A site built largely from loops poses a mixed chemical problem: exposed backbone groups need hydrogen-bond partners, while the nonpolar side chains between them need covering. Here the site lay on 3,4-dihydroxy-2-butanone 4-phosphate synthase from Paracoccaceae, and the binder was a helical minibinder of 71 residues. All structures and binding effects were inferred by computation, not observed.

Target sequence: MTRHCTFDPPVEPLALSPVDCAREARMMILCDPEGGALPCLMIPADFADAGAINRMATHARGLVCLALDSRIVDRLQLALQPQSNRRRFATPFTLSIEATHAVSTGISAPDRARTVAAAIRPGAVPGDLATPGHVFPIRVERDGPRAGGCIPGAAVEICDRAGLRPAAVICEILDPSGAAPGREWLQSLAAALDLPVFACNDLLG

Starting binder: SKLKKKVEKEVKKLKKELKKAKTKDEKADLFYDFATKLQYLFTLYPDDPDPEKMKDRYIDIQKEVLKILNQ

This is the structural model for those sequences.
């Protein structure tokens, strides 16, 4: 007696690009296999509400950062964090930021979401933010020699190509011990959260 | 509270480590590690902390580190 199991063949998933994910407000994992930076959770800043920020902080456990196009940084008059000349290619953090209104401690997921929203709002002015704060901007030069070849640059480029503000919230992924994740941890996290994974150097056409 | 105790432990640890650090880059790395741990602690204890006490404490630490990094 032969048991017959009828499965429809799996529908091949539509080609899922990082730009498609960004337009759909879908969180994604960005990897930097050539540069060796920690992989990051990423969501466009336009969609970085309290739930998204809490999800990032809970599961990735890294620092929640805001990658910003340099023109937004300049409009907000955000100074770079001082760094030694010997670290010429260190991450270009600005001073940390906090919204001047509607926040209490500043560190909660809702307060960090309000700070992100204040930074990217059309018409935002320097007075809408205070320094220091609990959100950590990274200045992104899209036309520089490393544009798109690093995670913050790739994240901003994805958002711009999606027709969104050129700004992204990213959070470095750590394993449960607080160390760099291995491939197995990263794959299990991606599966558990149902997140696509992209290499930042695959984003350019 | 349990969140407050854990935050104060991390503040004490940061201050001790900052005294030992020799370069601006080492101090910045220590601060970013502290900020990372702090953000994670808030996911573990979702009850709101006392906003006045906790806000002032966090801002004071960030201002202290910023002064160090700007020297």
């Amino acid at each position: 007696m032969t048991r017959h199991c009828t499965f429809d063949p799996p529908v091949e998933p539509l080609a899922l690009s990082p730009v498609d994910c960004a337009r759909e407000a879908r969180m994604m994992i960005l990897c930097d296999p050539e540069g060796g930076a920690l992989p990051c959770l990423m969501i466009p800043a336009d969609f970085a509400d309290a739930g998204a920020i809490n999800r990032m902080a809970t599961h990735a456990r890294g620092l929640v950062c805001l990658a910003l196009d340099s023109r937004i940084v300049d409009r907000l008059q955000l100074a770079l964090q001082p760094q030694s000349n010997r670290r010429r290619f260190a991450t270009p953090f600005t001073l940390s930021i906090e919204a001047t209104h509607a926040v209490s401690t500043g560190i909660s997921a809702p307060d960090r979401a309000r700070t992100v929203a204040a930074a990217i709002r059309p018409g935002a002015v320097p007075g809408d933010l205070a320094t220091p704060g609990h959100v950590f901007p990274i200045r992104v030069e899209r036309d520089g020699p490393r544009a798109g070849g690093c995670i913050p640059g790739a994240a901003v480029e994805i958002c711009d190509r999606a027709g969104l503000r050129p700004a992204a919230v990213i959070c470095e992924i750590l394993d449960p011990s607080g160390a760099a994740p291995g491939r197995e941890w990263l794959q299990s996290l991606a599966a558990a959260l149902d997140l696509p994974v992209f290499a930042c150097n695959d984003l350019l056409g | 509270s349990k969140l407050k105790k854990k935050v104060e432990k991390e503040v004490k640890k940061l201050k001790k480590e900052l005294k030992k650090a020799k370069t601006k880059d080492e101090k910045a790395d220590l601060f970013y590690d502290f900020a990372t741990k702090l953000q994670y602690l808030f996911t573990l204890y979702p009850d709101d902390p006392d906003p006045e006490k906790m806000k002032d404490r966090y801002i004071d630490i960030q201002k202290e580190v910023l002064k160090i990094l700007n020297q």

The binder met the target with helices 2 and 3. Each design made one substitution in the baseline, the best binder so far, and only substitutions predicted to improve it were carried forward.

The T43I design was predicted to come out far behind the baseline. On helix 2, threonine had rested against target A57 and T58; with isoleucine, no reliable complex emerged. Losing the hydroxyl may have mattered, although size changed too.

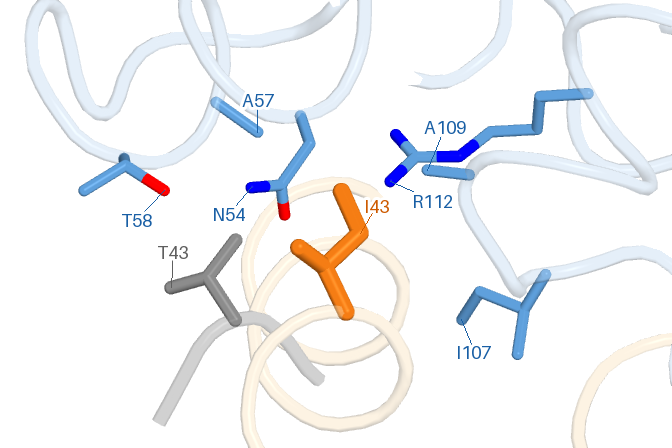
T43I overlaid on the earlier pose near target A57 and T58, with the old side chain gray, the new one orange and target residues blue. The close-ups each come from a single predicted structure, whose polar contacts are dashed; some don't hold up in repeat predictions, and the text doesn't count them.

When F31I was applied, modelled binding persisted about unchanged. The helix 2 phenylalanine had leaned on target F136, whereas isoleucine found no lasting partner, and binder Q39 gained contact with target V64. This ring seemed dispensable, perhaps because binder Y32 and A35 also covered F136.

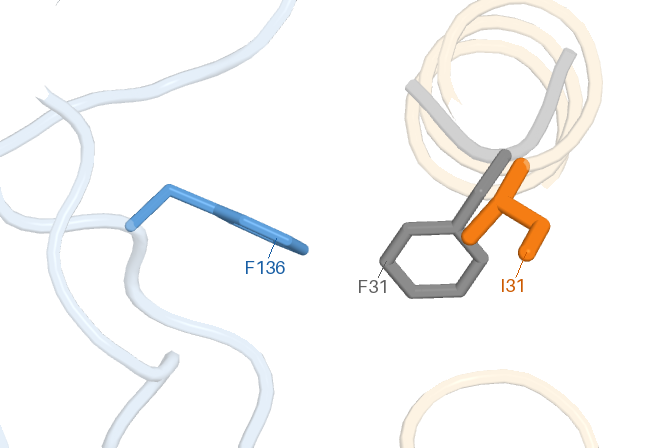
F31I beside target F136.

D25Y, also on helix 2, left predicted binding roughly as it was. Aspartate had hydrogen-bonded to target S84 and formed a salt bridge with R87; tyrosine lay against target N85 instead. Binder D29 traded its own bridge to R87 for contacts with target S84 and R86, and binder D33 paired with R86, so neighboring acids may have compensated.

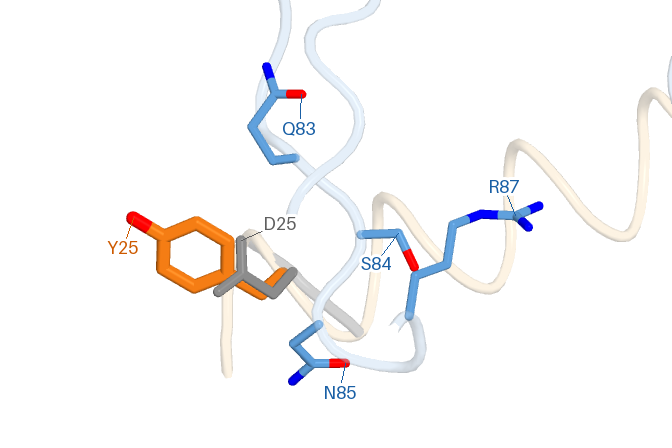
D25Y with target S84, N85 and R87.

The T36F variant probably bound far worse, according to the prediction. Threonine on helix 2 had sat against target G62 and L63, and phenylalanine yielded no convincing bound arrangement. Packing against a glycine brings a side chain close to the backbone, which likely left no room for a ring.

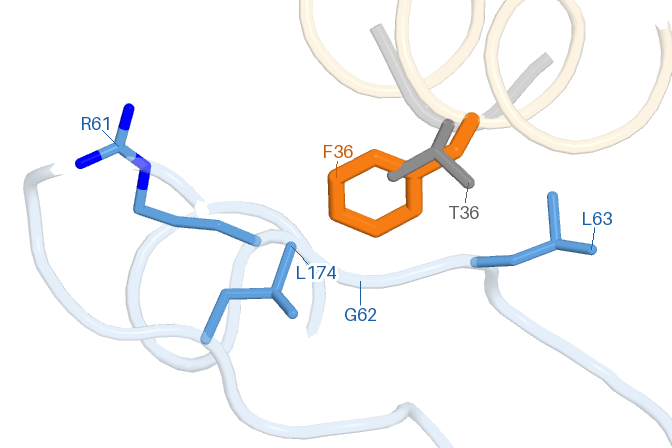
T36F overlaid on the earlier pose near target G62 and L63.

When M54L was introduced, computed binding held about steady. Neither hydrophobic side chain at this helix 3 position kept a consistent contact with the target. Binder K55 lost its packing against target S104 at no evident cost.

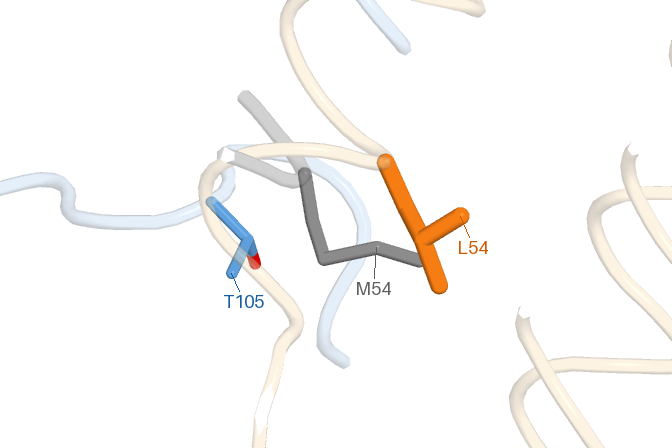
M54L near target T105.

With K55A, the binder was expected to bind much more tightly, and this design became the baseline. The helix 3 lysine had touched target S104 and T105 and hydrogen-bonded to the S104 backbone; alanine kept only T105. Binder Q39, Y58 and I59 gained packing against target L63, F136 and G133, respectively, though some helix 2 contacts lapsed. Removing a long, charged side chain, costly to strip of water, plausibly let the helix settle better.

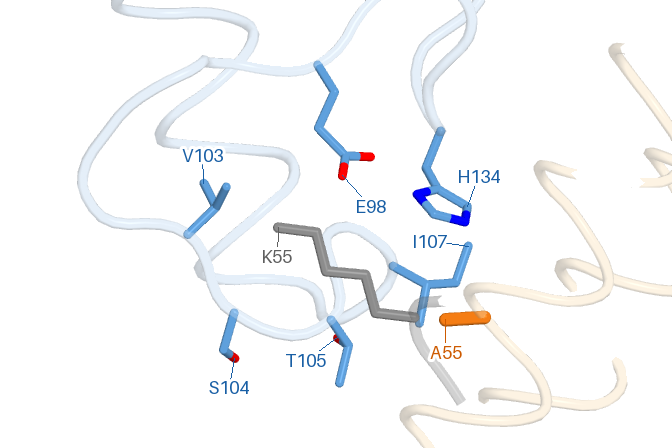
K55A with target S104, T105 and H134.

T43V came out far behind the new baseline in the prediction. Threonine had packed against target A57, but the valine variant could not be placed with confidence. Valine nearly matches threonine in shape, with a methyl replacing the hydroxyl. Together with T43I, this suggested a need for the polar group, although no hydrogen bond to the target was seen.

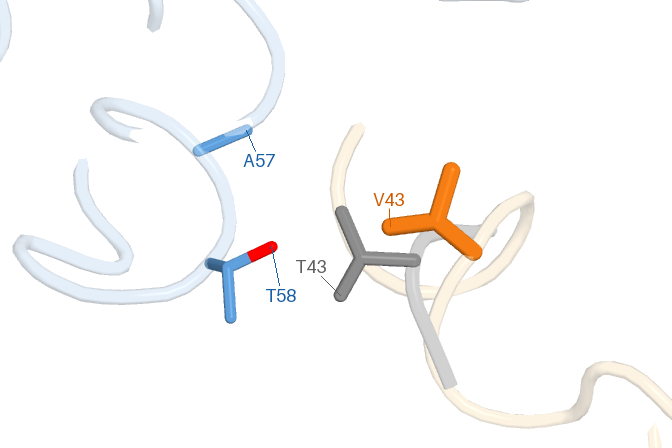
T43V overlaid on the earlier pose beside target A57 and T58.

When I59F was applied, modelled binding weakened sharply. From helix 3, isoleucine had fitted along target P132, G133 and H134, while phenylalanine reached only P132. The rigid ring apparently could not follow this loop, and added contacts from binder T43 and L66 did not make up the difference.

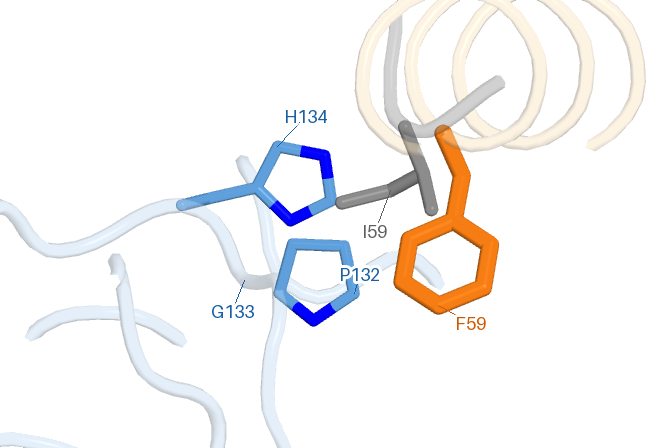
I59F against target P132, G133 and H134.

Y40W strengthened predicted binding, and the substitution joined K55A in the baseline. On helix 2, tyrosine had lain against target R61 alone; tryptophan kept that contact and added T58. The broader indole likely covered more of this surface while preserving the favorable pairing of an aromatic ring with arginine.

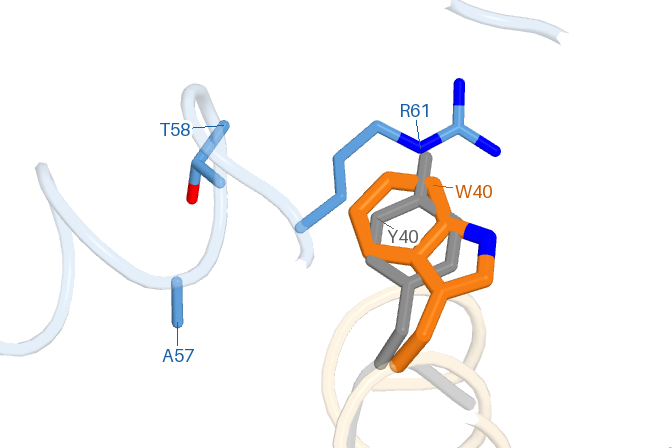
Y40W with target T58 and R61.

The F42L variant probably bound far worse, as computed. Both side chains reached target I107 from helix 2, but binder T43 lost target A57 and binder L66 lost target P82, while other contacts formed. The contacts alone did not explain so large a drop; leucine may have covered I107 less fully than the ring.

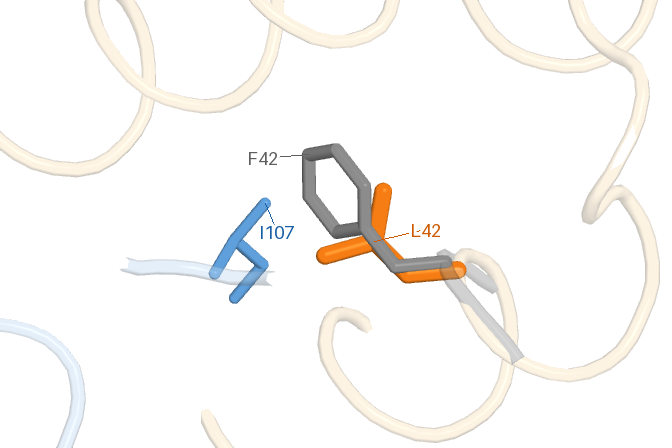
F42L beside target I107.

When T36W was introduced, predicted binding declined steeply. Threonine had rested on target G62, and tryptophan gave no dependable complex. As with phenylalanine, a large aromatic group seemed too bulky so near the target's backbone.

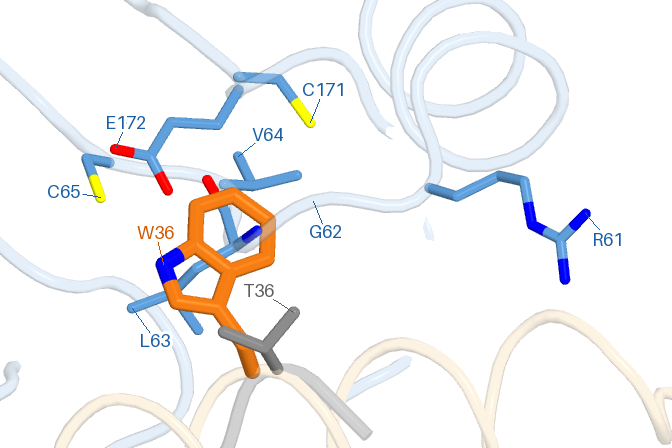
T36W overlaid on the earlier pose near target R61, G62 and L63.

With A35S, the binder was expected to bind far less tightly. The alanine methyl on helix 2 had pressed against target F136, whereas the serine variant had no well-defined placement. Serine adds only a hydroxyl, but burying that group against a nonpolar ring is costly, and its lower helix propensity may also have contributed.

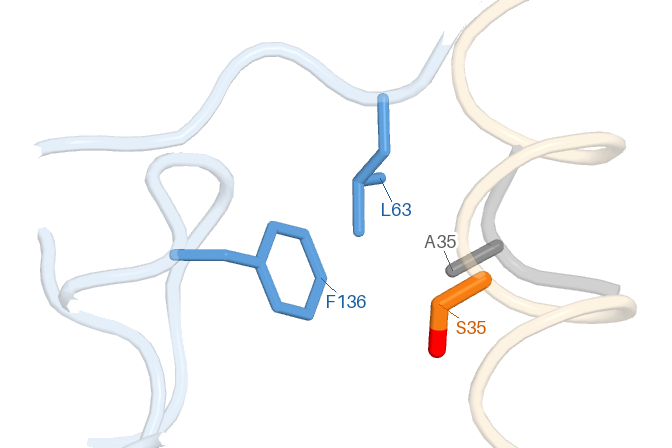
A35S overlaid on the earlier pose beside target L63 and F136.

The Q39V design was predicted to fall far behind the baseline. From helix 2, glutamine had touched target L63 and hydrogen-bonded to R112 and to the backbones of V64 and H134. With valine, the binder's position became uncertain. A short hydrocarbon can neither donate nor accept hydrogen bonds, so the substitution probably removed a central polar anchor.

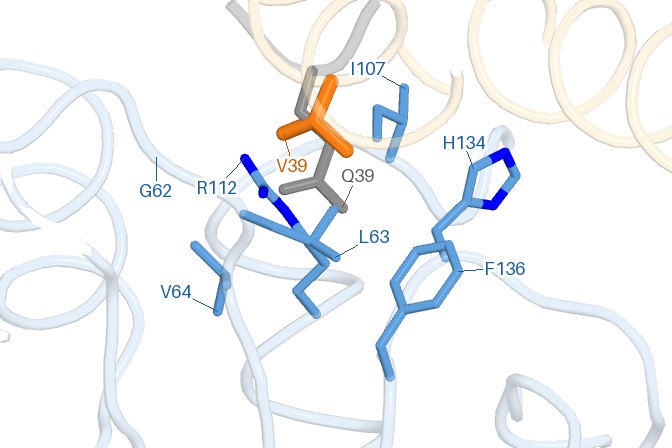
Q39V overlaid on the earlier pose among target V64, R112 and H134.

When I59F was applied again, now alongside binder W40, modelled binding weakened greatly. Phenylalanine once more kept target P132 and gave up G133 and H134. The apparent mismatch with this loop was not relieved by the change on the other helix.

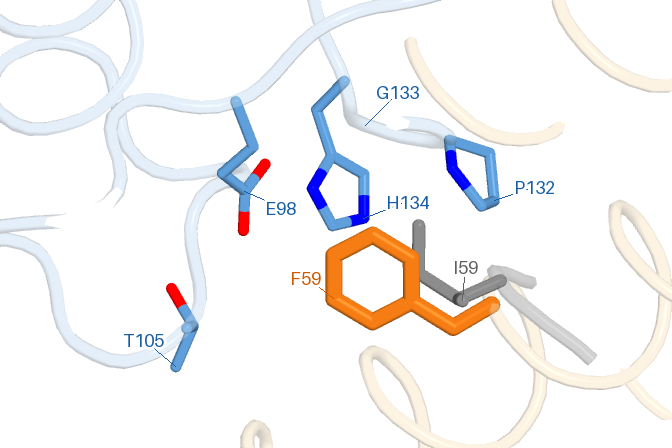
I59F with target T105, P132, G133 and H134.

Y58R, on helix 3, greatly weakened computed binding. Arginine touched the same target residues as tyrosine, I107, H134 and F136, but brought a charge to a largely nonpolar patch, a likely penalty. Binder Q39 also shifted a hydrogen bond from the backbone of target H134 to that of G62, and binder T43 and L66 each lost some packing.

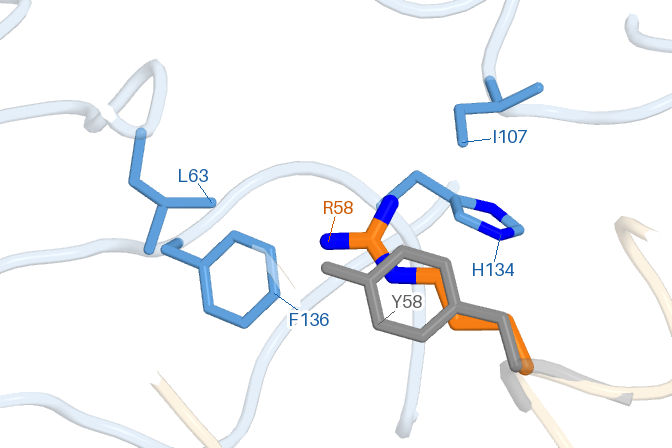
Y58R among target I107, H134 and F136.

The L66P variant probably bound far worse, in the model. Leucine had covered target P82 and L95, while proline only grazed P82. Proline also lacks the backbone NH needed for helical hydrogen bonding, so it may have distorted helix 3 besides losing hydrophobic contact.

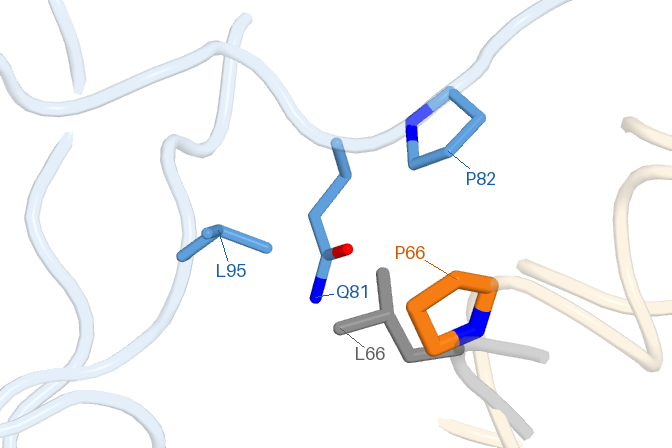
L66P near target P82 and L95.

When P51Y was introduced, predicted binding improved, and the substitution was kept. Early in helix 3, proline had scarcely reached target T105; tyrosine lay against both T105 and I107. Binder E52 also gained T105, binder Y58 lost target F136, and binder Q39 exchanged its backbone partner, target H134, for G62. Since that exchange had also accompanied Y58R, the ring's added coverage was the likelier source of the gain.

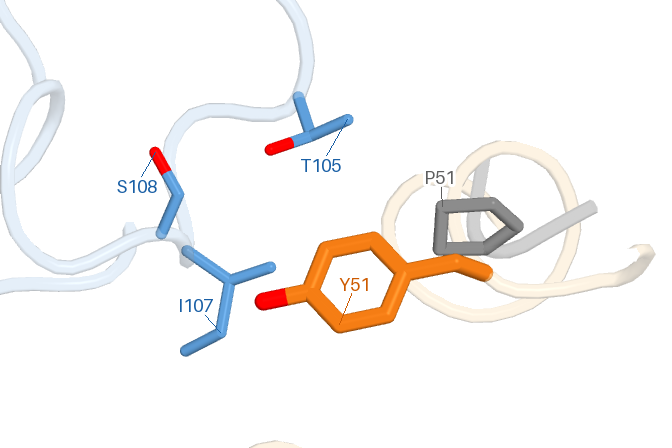
P51Y with target T105, I107 and S108.

The best design overall was Y40W/P51Y/K55A, predicted to bind far better than the starting binder, with a confidently modelled interface.

Final binder: SKLKKKVEKEVKKLKKELKKAKTKDEKADLFYDFATKLQWLFTLYPDDPDYEKMADRYIDIQKEVLKILNQ

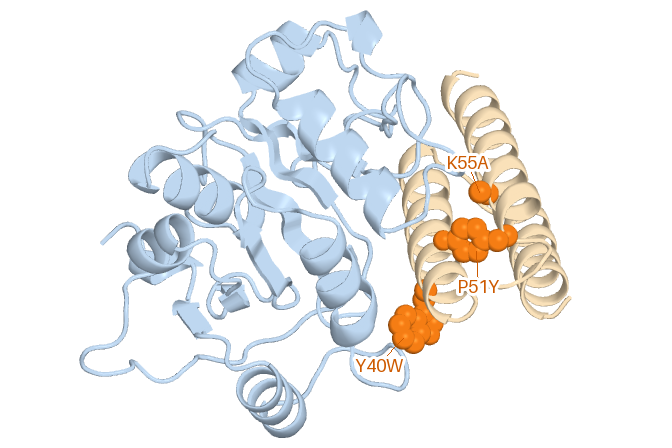
The final complex, with the target pale blue, the binder pale orange and the Y40W/P51Y/K55A side chains as orange spheres.

On binder helix 2, the predictions favored a glutamine at 39 to hydrogen-bond with target R112 and the loop backbone. Around it, they favored alanine at 35 against target F136, a compact threonine at 36 against G62, and a hydroxyl-bearing threonine at 43 against A57. Aromatic rings suited positions 40 and 42, with tryptophan over target T58 and R61 and phenylalanine over I107.

On helix 3, they favored tyrosine at 51 and a small alanine at 55 by target T105, tyrosine at 58 by H134, isoleucine at 59 along the P132 to H134 loop, and leucine at 66 over P82 and L95. Binder positions 25, 31 and 54 each tolerated the one substitution tried. The predictions argued against large rings at 36 or 59, a hydroxyl at 35, aliphatic replacements at 39, 42 or 43, long positive side chains at 55 or 58, and proline at 66.